Biochemist: The target is the family C39 peptidase of a toxin secretion ABC transporter from Gammaproteobacteria.

Its sequence is: MLKVILQTEITECGLACIGMVASNYGYMSDLTMLRNQFKISSQGANLKQLMDIASKLELAGRALQLDMVDISKLQLPCILHWDLNYFVVLKSVGKKSITVLDPAVGEVKYTRAEFSKHFTGIALELTPTEKFEEKRLRVP

The starting minibinder, 65 residues long, is: MSERRADELAERALDMFIRVNGVRRAGGRSLKRLVRRLTRLFLNEDDEYEDADSAYEFFERLLRF

What is the site like?

Structural biologist: It spans strands, loops and helices, with a mix of hydrophobic, polar and charged side chains. Every structure and effect on binding here comes from computation, not experiment.

Biochemist: What happens when the binder takes F17Y in helix 1, R37H in helix 2 and L63M in its C-terminal tail?

Structural biologist: By the model, this mutant is about as likely to bind as the start, which remains the running best. Neither has a reliable placement on the target, so contacts explain nothing here.

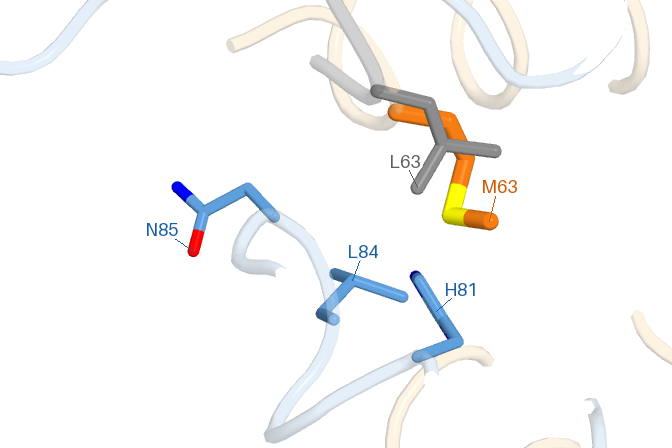
L63M is shown near target H81, L84 and N85, with the old side chain gray, the new one orange and target residues blue. Dashes in these pictures mark polar contacts in a single prediction; the description keeps to bonds found in a majority of the models.

Biochemist: And F17T, with R29W in helix 2 and R61Q in helix 3?

Structural biologist: Binding is predicted to be less likely. Two positive charges go and an aromatic ring is traded for one elsewhere, but the placement is too uncertain to show a cause.

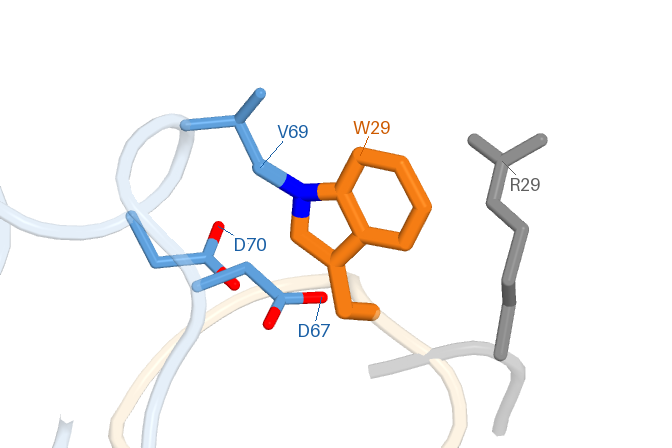
R29W appears near target D67, V69 and D70, with the old binder laid onto the new pose.

Biochemist: What about A26V, in the loop after helix 1, with L63F and F65Y in the tail?

Structural biologist: The modelled chance of binding hardly moves. All three side chains grow, yet the binder still finds no definite position.

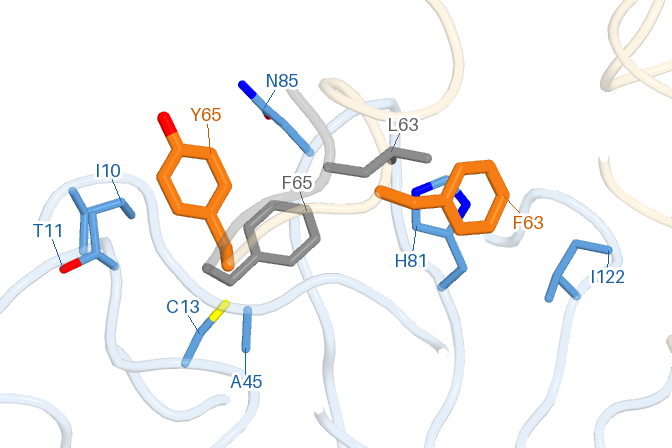
F65Y and L63F are drawn with target I10, T11, H81 and N85.

Biochemist: How do R29I, R61H and F65M fare?

Structural biologist: The model makes this mutant less likely to bind. The same two arginines are lost again, but without a trustworthy pose I cannot blame them.

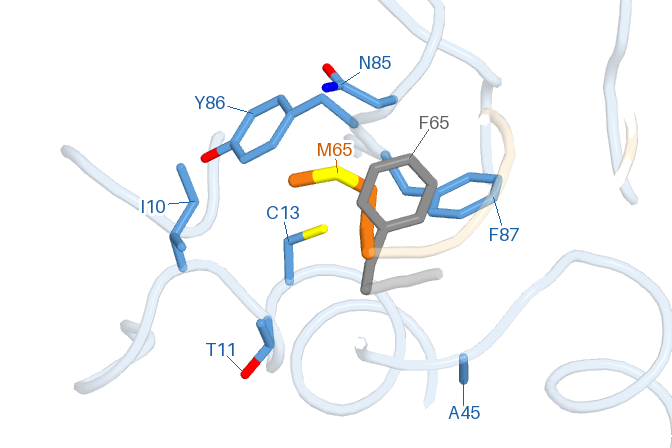
F65M is shown with target I10, T11, N85 and F87.

Biochemist: What of S30A, R33K and R37Q, all in helix 2?

Structural biologist: Predicted binding is about as likely as before. A hydroxyl and a positive charge are removed, and the docking stays unresolved.

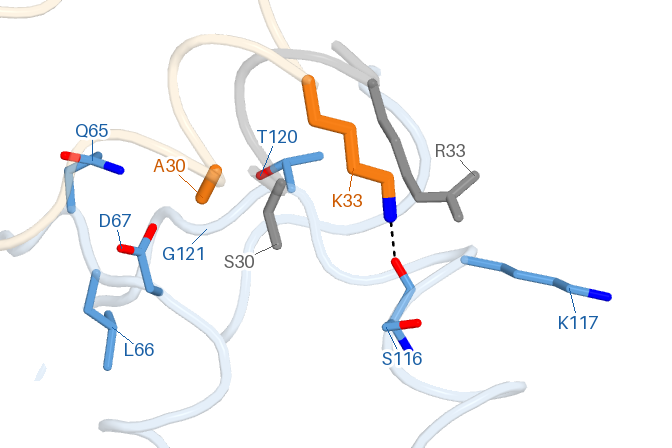
S30A and R33K appear with target Q65, D67 and S116.

Biochemist: And R29S by itself?

Structural biologist: It makes no real difference to the computed likelihood of binding. A small, neutral side chain seems tolerated here, at least in a binder with no settled pose.

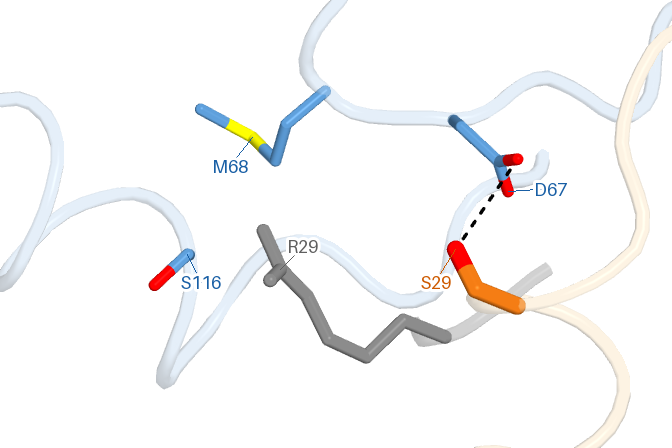
R29S is drawn with target D67, M68 and S116.

Biochemist: Suppose we combine R25H in the loop, L34A in helix 2 and R64F in the tail.

Structural biologist: That mutant is less likely to bind, by the model, and there are no dependable contacts to say why. The start is still the running best.

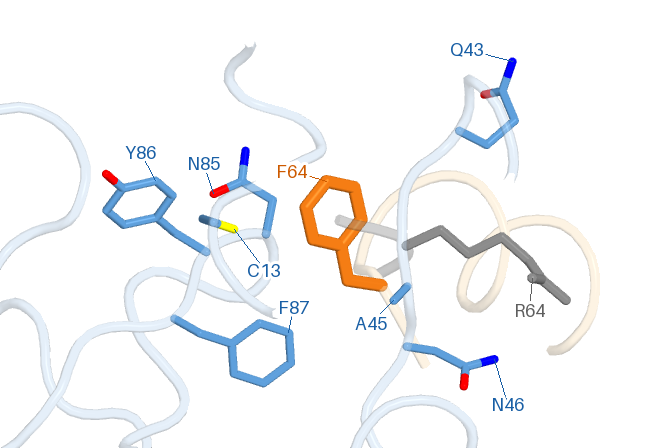
R64F is shown with target Q43, A45 and N46.

Biochemist: What does L31F do in helix 2?

Structural biologist: It makes binding far more likely in the model, and this mutant becomes the running best. The binder now has a well-defined pose, although F31 only grazes target Q65. So light a contact does not explain the gain. The larger ring may steady the binder's own packing, but that is an inference.

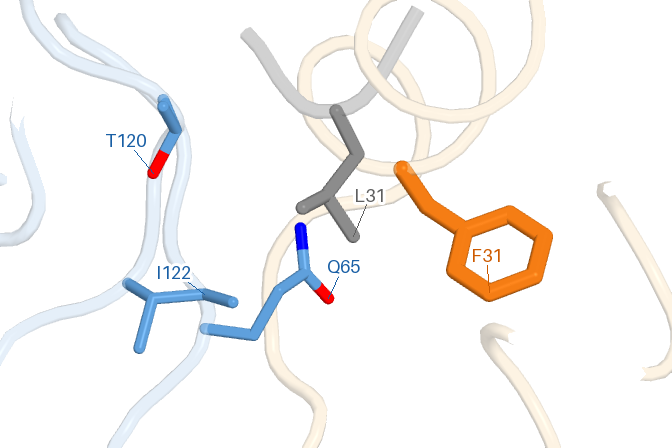
L31F appears with target Q65, T120 and I122.

Biochemist: On that background, what about G22I in the loop, R33Y and F65L?

Structural biologist: The prediction is that binding becomes far less likely, and the defined pose is lost. Beforehand, G22 brushes target A63, and R33 brushes target S116 and F119. F65 does more, nestling against target I10, T11, N85 and F87 and forming a backbone hydrogen bond with target A45. Leucine may fill that space poorly, though the other mutations could share the blame.

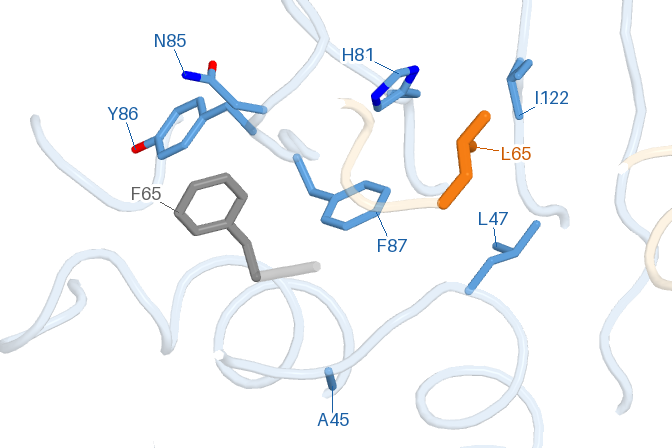
F65L is drawn near target A45, N85 and F87, with the mutant laid onto the earlier design's pose.

Biochemist: And N21M in helix 1, with F31W and L41A in helix 2?

Structural biologist: This one comes out less likely to bind in the model. M21 keeps the contact with target L47 and adds K48, and W31 rests against target Q65. However, A41 loses leucine's contact with target L84, and binder G27, G28 and E60 lose hydrogen bonds. New contacts from binder A26, S30 and R37 apparently do not compensate.

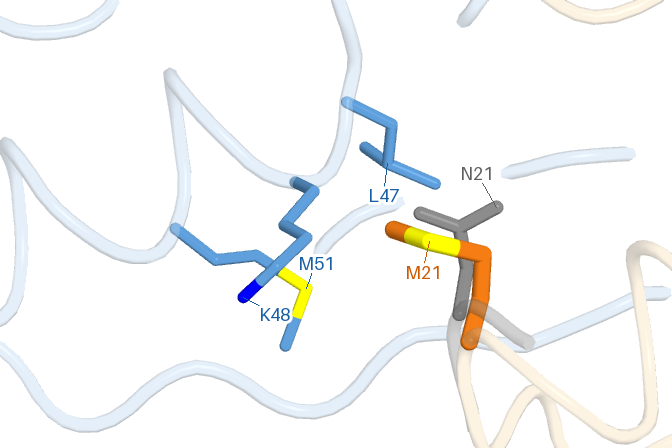
N21M is shown with target L47, K48 and M51.

Biochemist: What comes of R37F, L63R and F65V?

Structural biologist: The modelled chance of binding falls sharply, and the placement becomes unreliable. In the running best, R37 hydrogen-bonds to the backbone of target K117, L63 lies against target H81, and F65 sits by target F87. Losing a hydrogen-bond donor, charging a hydrophobic position or removing the ring could each hurt.

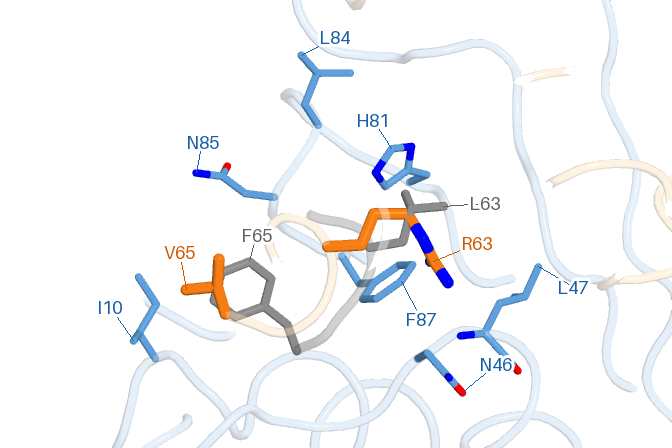
F65V and L63R appear near target H81, N85 and F87, with the mutant laid onto the earlier design's pose.

Biochemist: How about G28N at the start of helix 2, with R37E and R64Y?

Structural biologist: The model finds it about equally likely to bind, so the running best stands. N28 keeps its backbone bond to target D67, while E37 gives up target K117 and only skims L84. Y64 exchanges arginine's hydrogen bonds to target G44 and Q49 for bonding to N46, which binder E60 releases. The gains and losses may cancel.

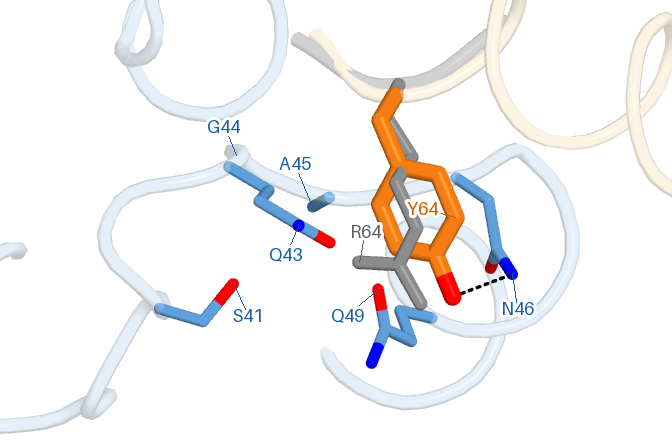
R64Y is drawn with target Q43, G44, N46 and Q49.

Biochemist: What about R24E in the loop, with L63P and R64Q?

Structural biologist: This mutant is far more likely to bind, by the model, and all three mutations carry forward. R24 sits close to the like charge of target R62, whereas E24 forms a salt bridge with it. P63 makes only light contact, but the tail rearranges. Q64 hydrogen-bonds to the backbones of target I10 and N85 and fits against T11, G44 and F87, roughly where binder F65 was. F65 shifts its backbone bond from target A45 to L47 and meets L84. No single mutation can take the credit.

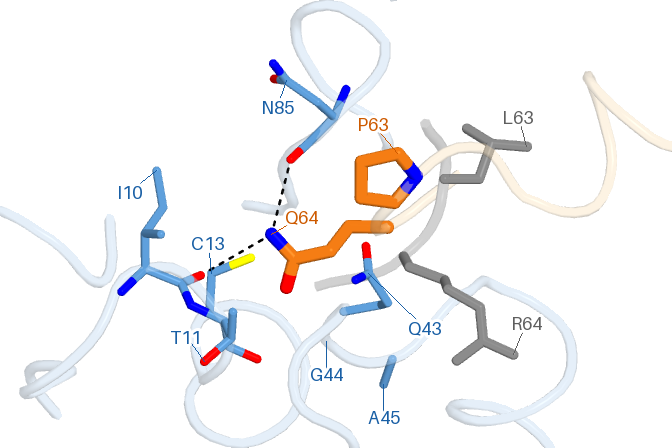
R64Q and L63P are shown with target I10, T11, G44 and N85.

Biochemist: And R29E alone?

Structural biologist: Binding becomes far less likely in the prediction. The backbone hydrogen bond to target D67 survives, so its loss is not the cause. I infer repulsion between the glutamate and that aspartate, which would fit the earlier tolerance of neutral serine.

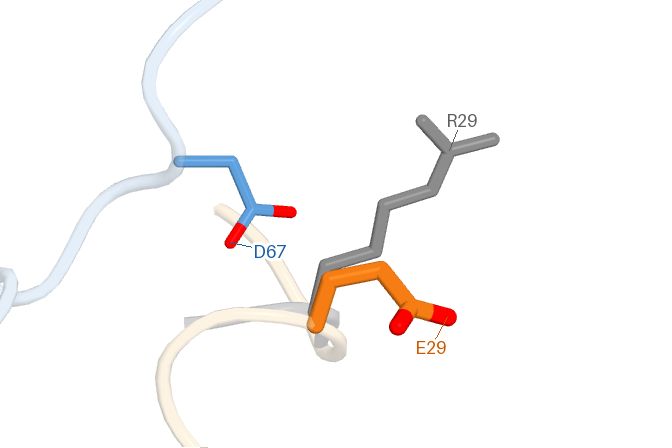
R29E appears beside target D67.

Biochemist: What follows from G27Q in the loop, R33Y, and E60Y in helix 3?

Structural biologist: By the model, the mutant is far less likely to bind, with no clear pose left. In the running best, G27 hydrogen-bonds through its backbone to target Q65, R33 bonds to the backbone of target S116, and E60 has no lasting contact. The loop may need glycine's unusual backbone freedom, but R33Y also appears in an earlier steep drop.

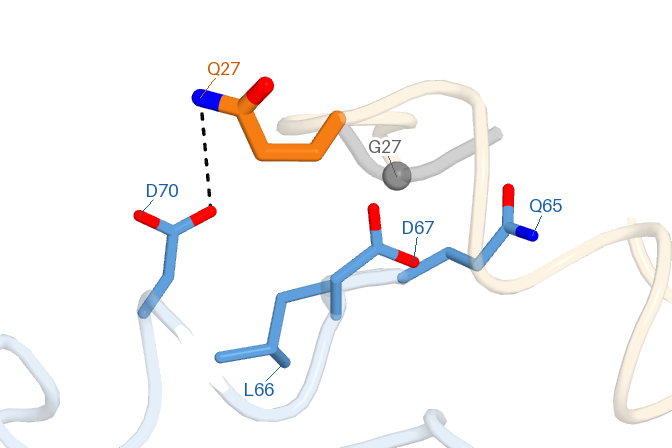
G27Q is drawn with target Q65, L66 and D67.

Biochemist: What does the charge reversal E24K do?

Structural biologist: It leaves the predicted likelihood of binding essentially unchanged, and E24 stays. Lysine loses the salt bridge to target R62, but keeps the backbone bonds to target A63 and Q65 and leans on L64. Backbone pairing seems to matter more here than charge, which suggests that the earlier gain owes more to the tail mutations.

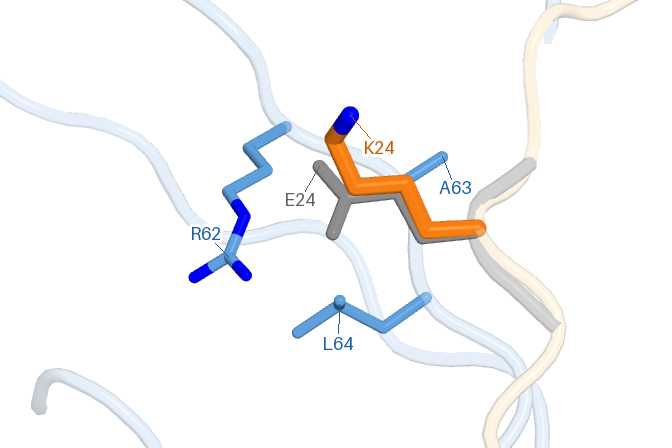
E24K is shown with target R62, A63 and L64.

Biochemist: And A26R, in the same loop?

Structural biologist: Binding is neither more nor less likely in the model, so alanine stays. Arginine keeps the backbone bond to target Q65 and reaches L64 and L66, but approaches the positive target R62. Binder F17 also loses target I122, and binder R37 loses target K117, perhaps offsetting the extra packing.

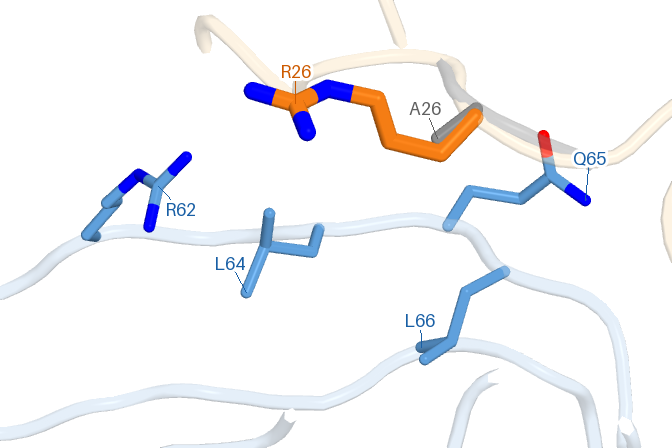
A26R appears with target R62, L64, Q65 and L66.

Biochemist: What about F17W and I18L in helix 1, with G28E?

Structural biologist: The model rates this mutant more likely to bind, making it the running best. W17 keeps phenylalanine's contacts with target L47 and I122, using a broader ring. L18 lies against target Q65, where isoleucine has no steady contact, and binder F31 settles against Q65 too. E28 loses glycine's backbone bond to target D67. Improved packing plausibly outweighs that loss, though the mutations are not separated.

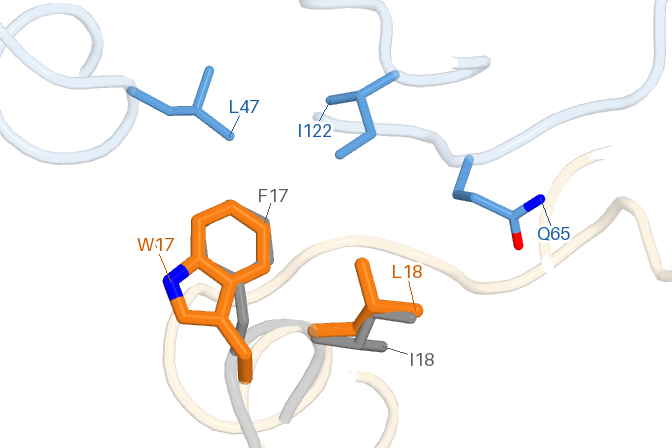
F17W and I18L are drawn with target L47, Q65 and I122.

Biochemist: Which design is best overall?

Structural biologist: That one, which is predicted to be far more likely to bind than the start. It carries F17W, I18L, R24E, G28E, L31F, L63P and R64Q.

Its sequence is: MSERRADELAERALDMWLRVNGVERAGERSFKRLVRRLTRLFLNEDDEYEDADSAYEFFERLPQF

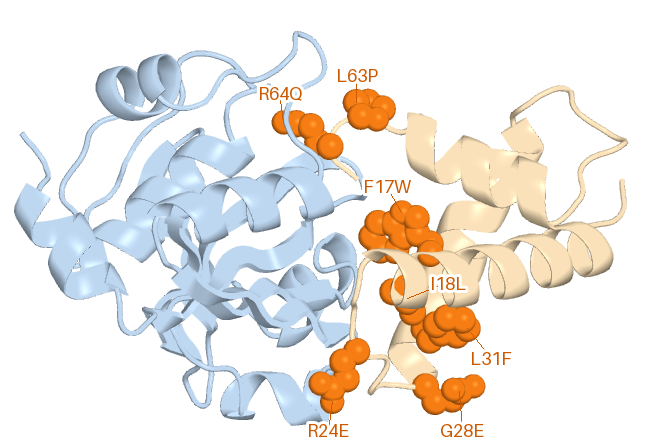
The whole final complex shows the target in pale blue and the binder in pale orange, with side chains that differ from the start as orange spheres.

Biochemist: So what does this target want from a binder?

Structural biologist: The predictions favor a loop whose backbone, at binder positions 24, 26 and 27, pairs with the target strand at A63 and Q65. Side chains at 24 and 26 have some latitude, while glycine is the safer choice at 27. Helix 2 adds polar links, from R29 and S30 to target D67, R33 to target S116, and R37 to target D83.

They also favor hydrophobic cover, with W17 on target L47 and I122, L34 on target I122, L38 on target L84, and L18, V23 and F31 around target Q65. Phenylalanine at 31 is the only gain traced to a single mutation. In the tail, the favored combination is proline at 63, a glutamine at 64 that bonds to the target's backbone, and an aromatic ring at 65 against target H81 and L84.

The clearest thing to avoid is a negative charge at binder position 29, beside target D67. Smaller aliphatic residues at binder position 65 and tyrosine at 33 also look risky, though that evidence comes only from combined mutations.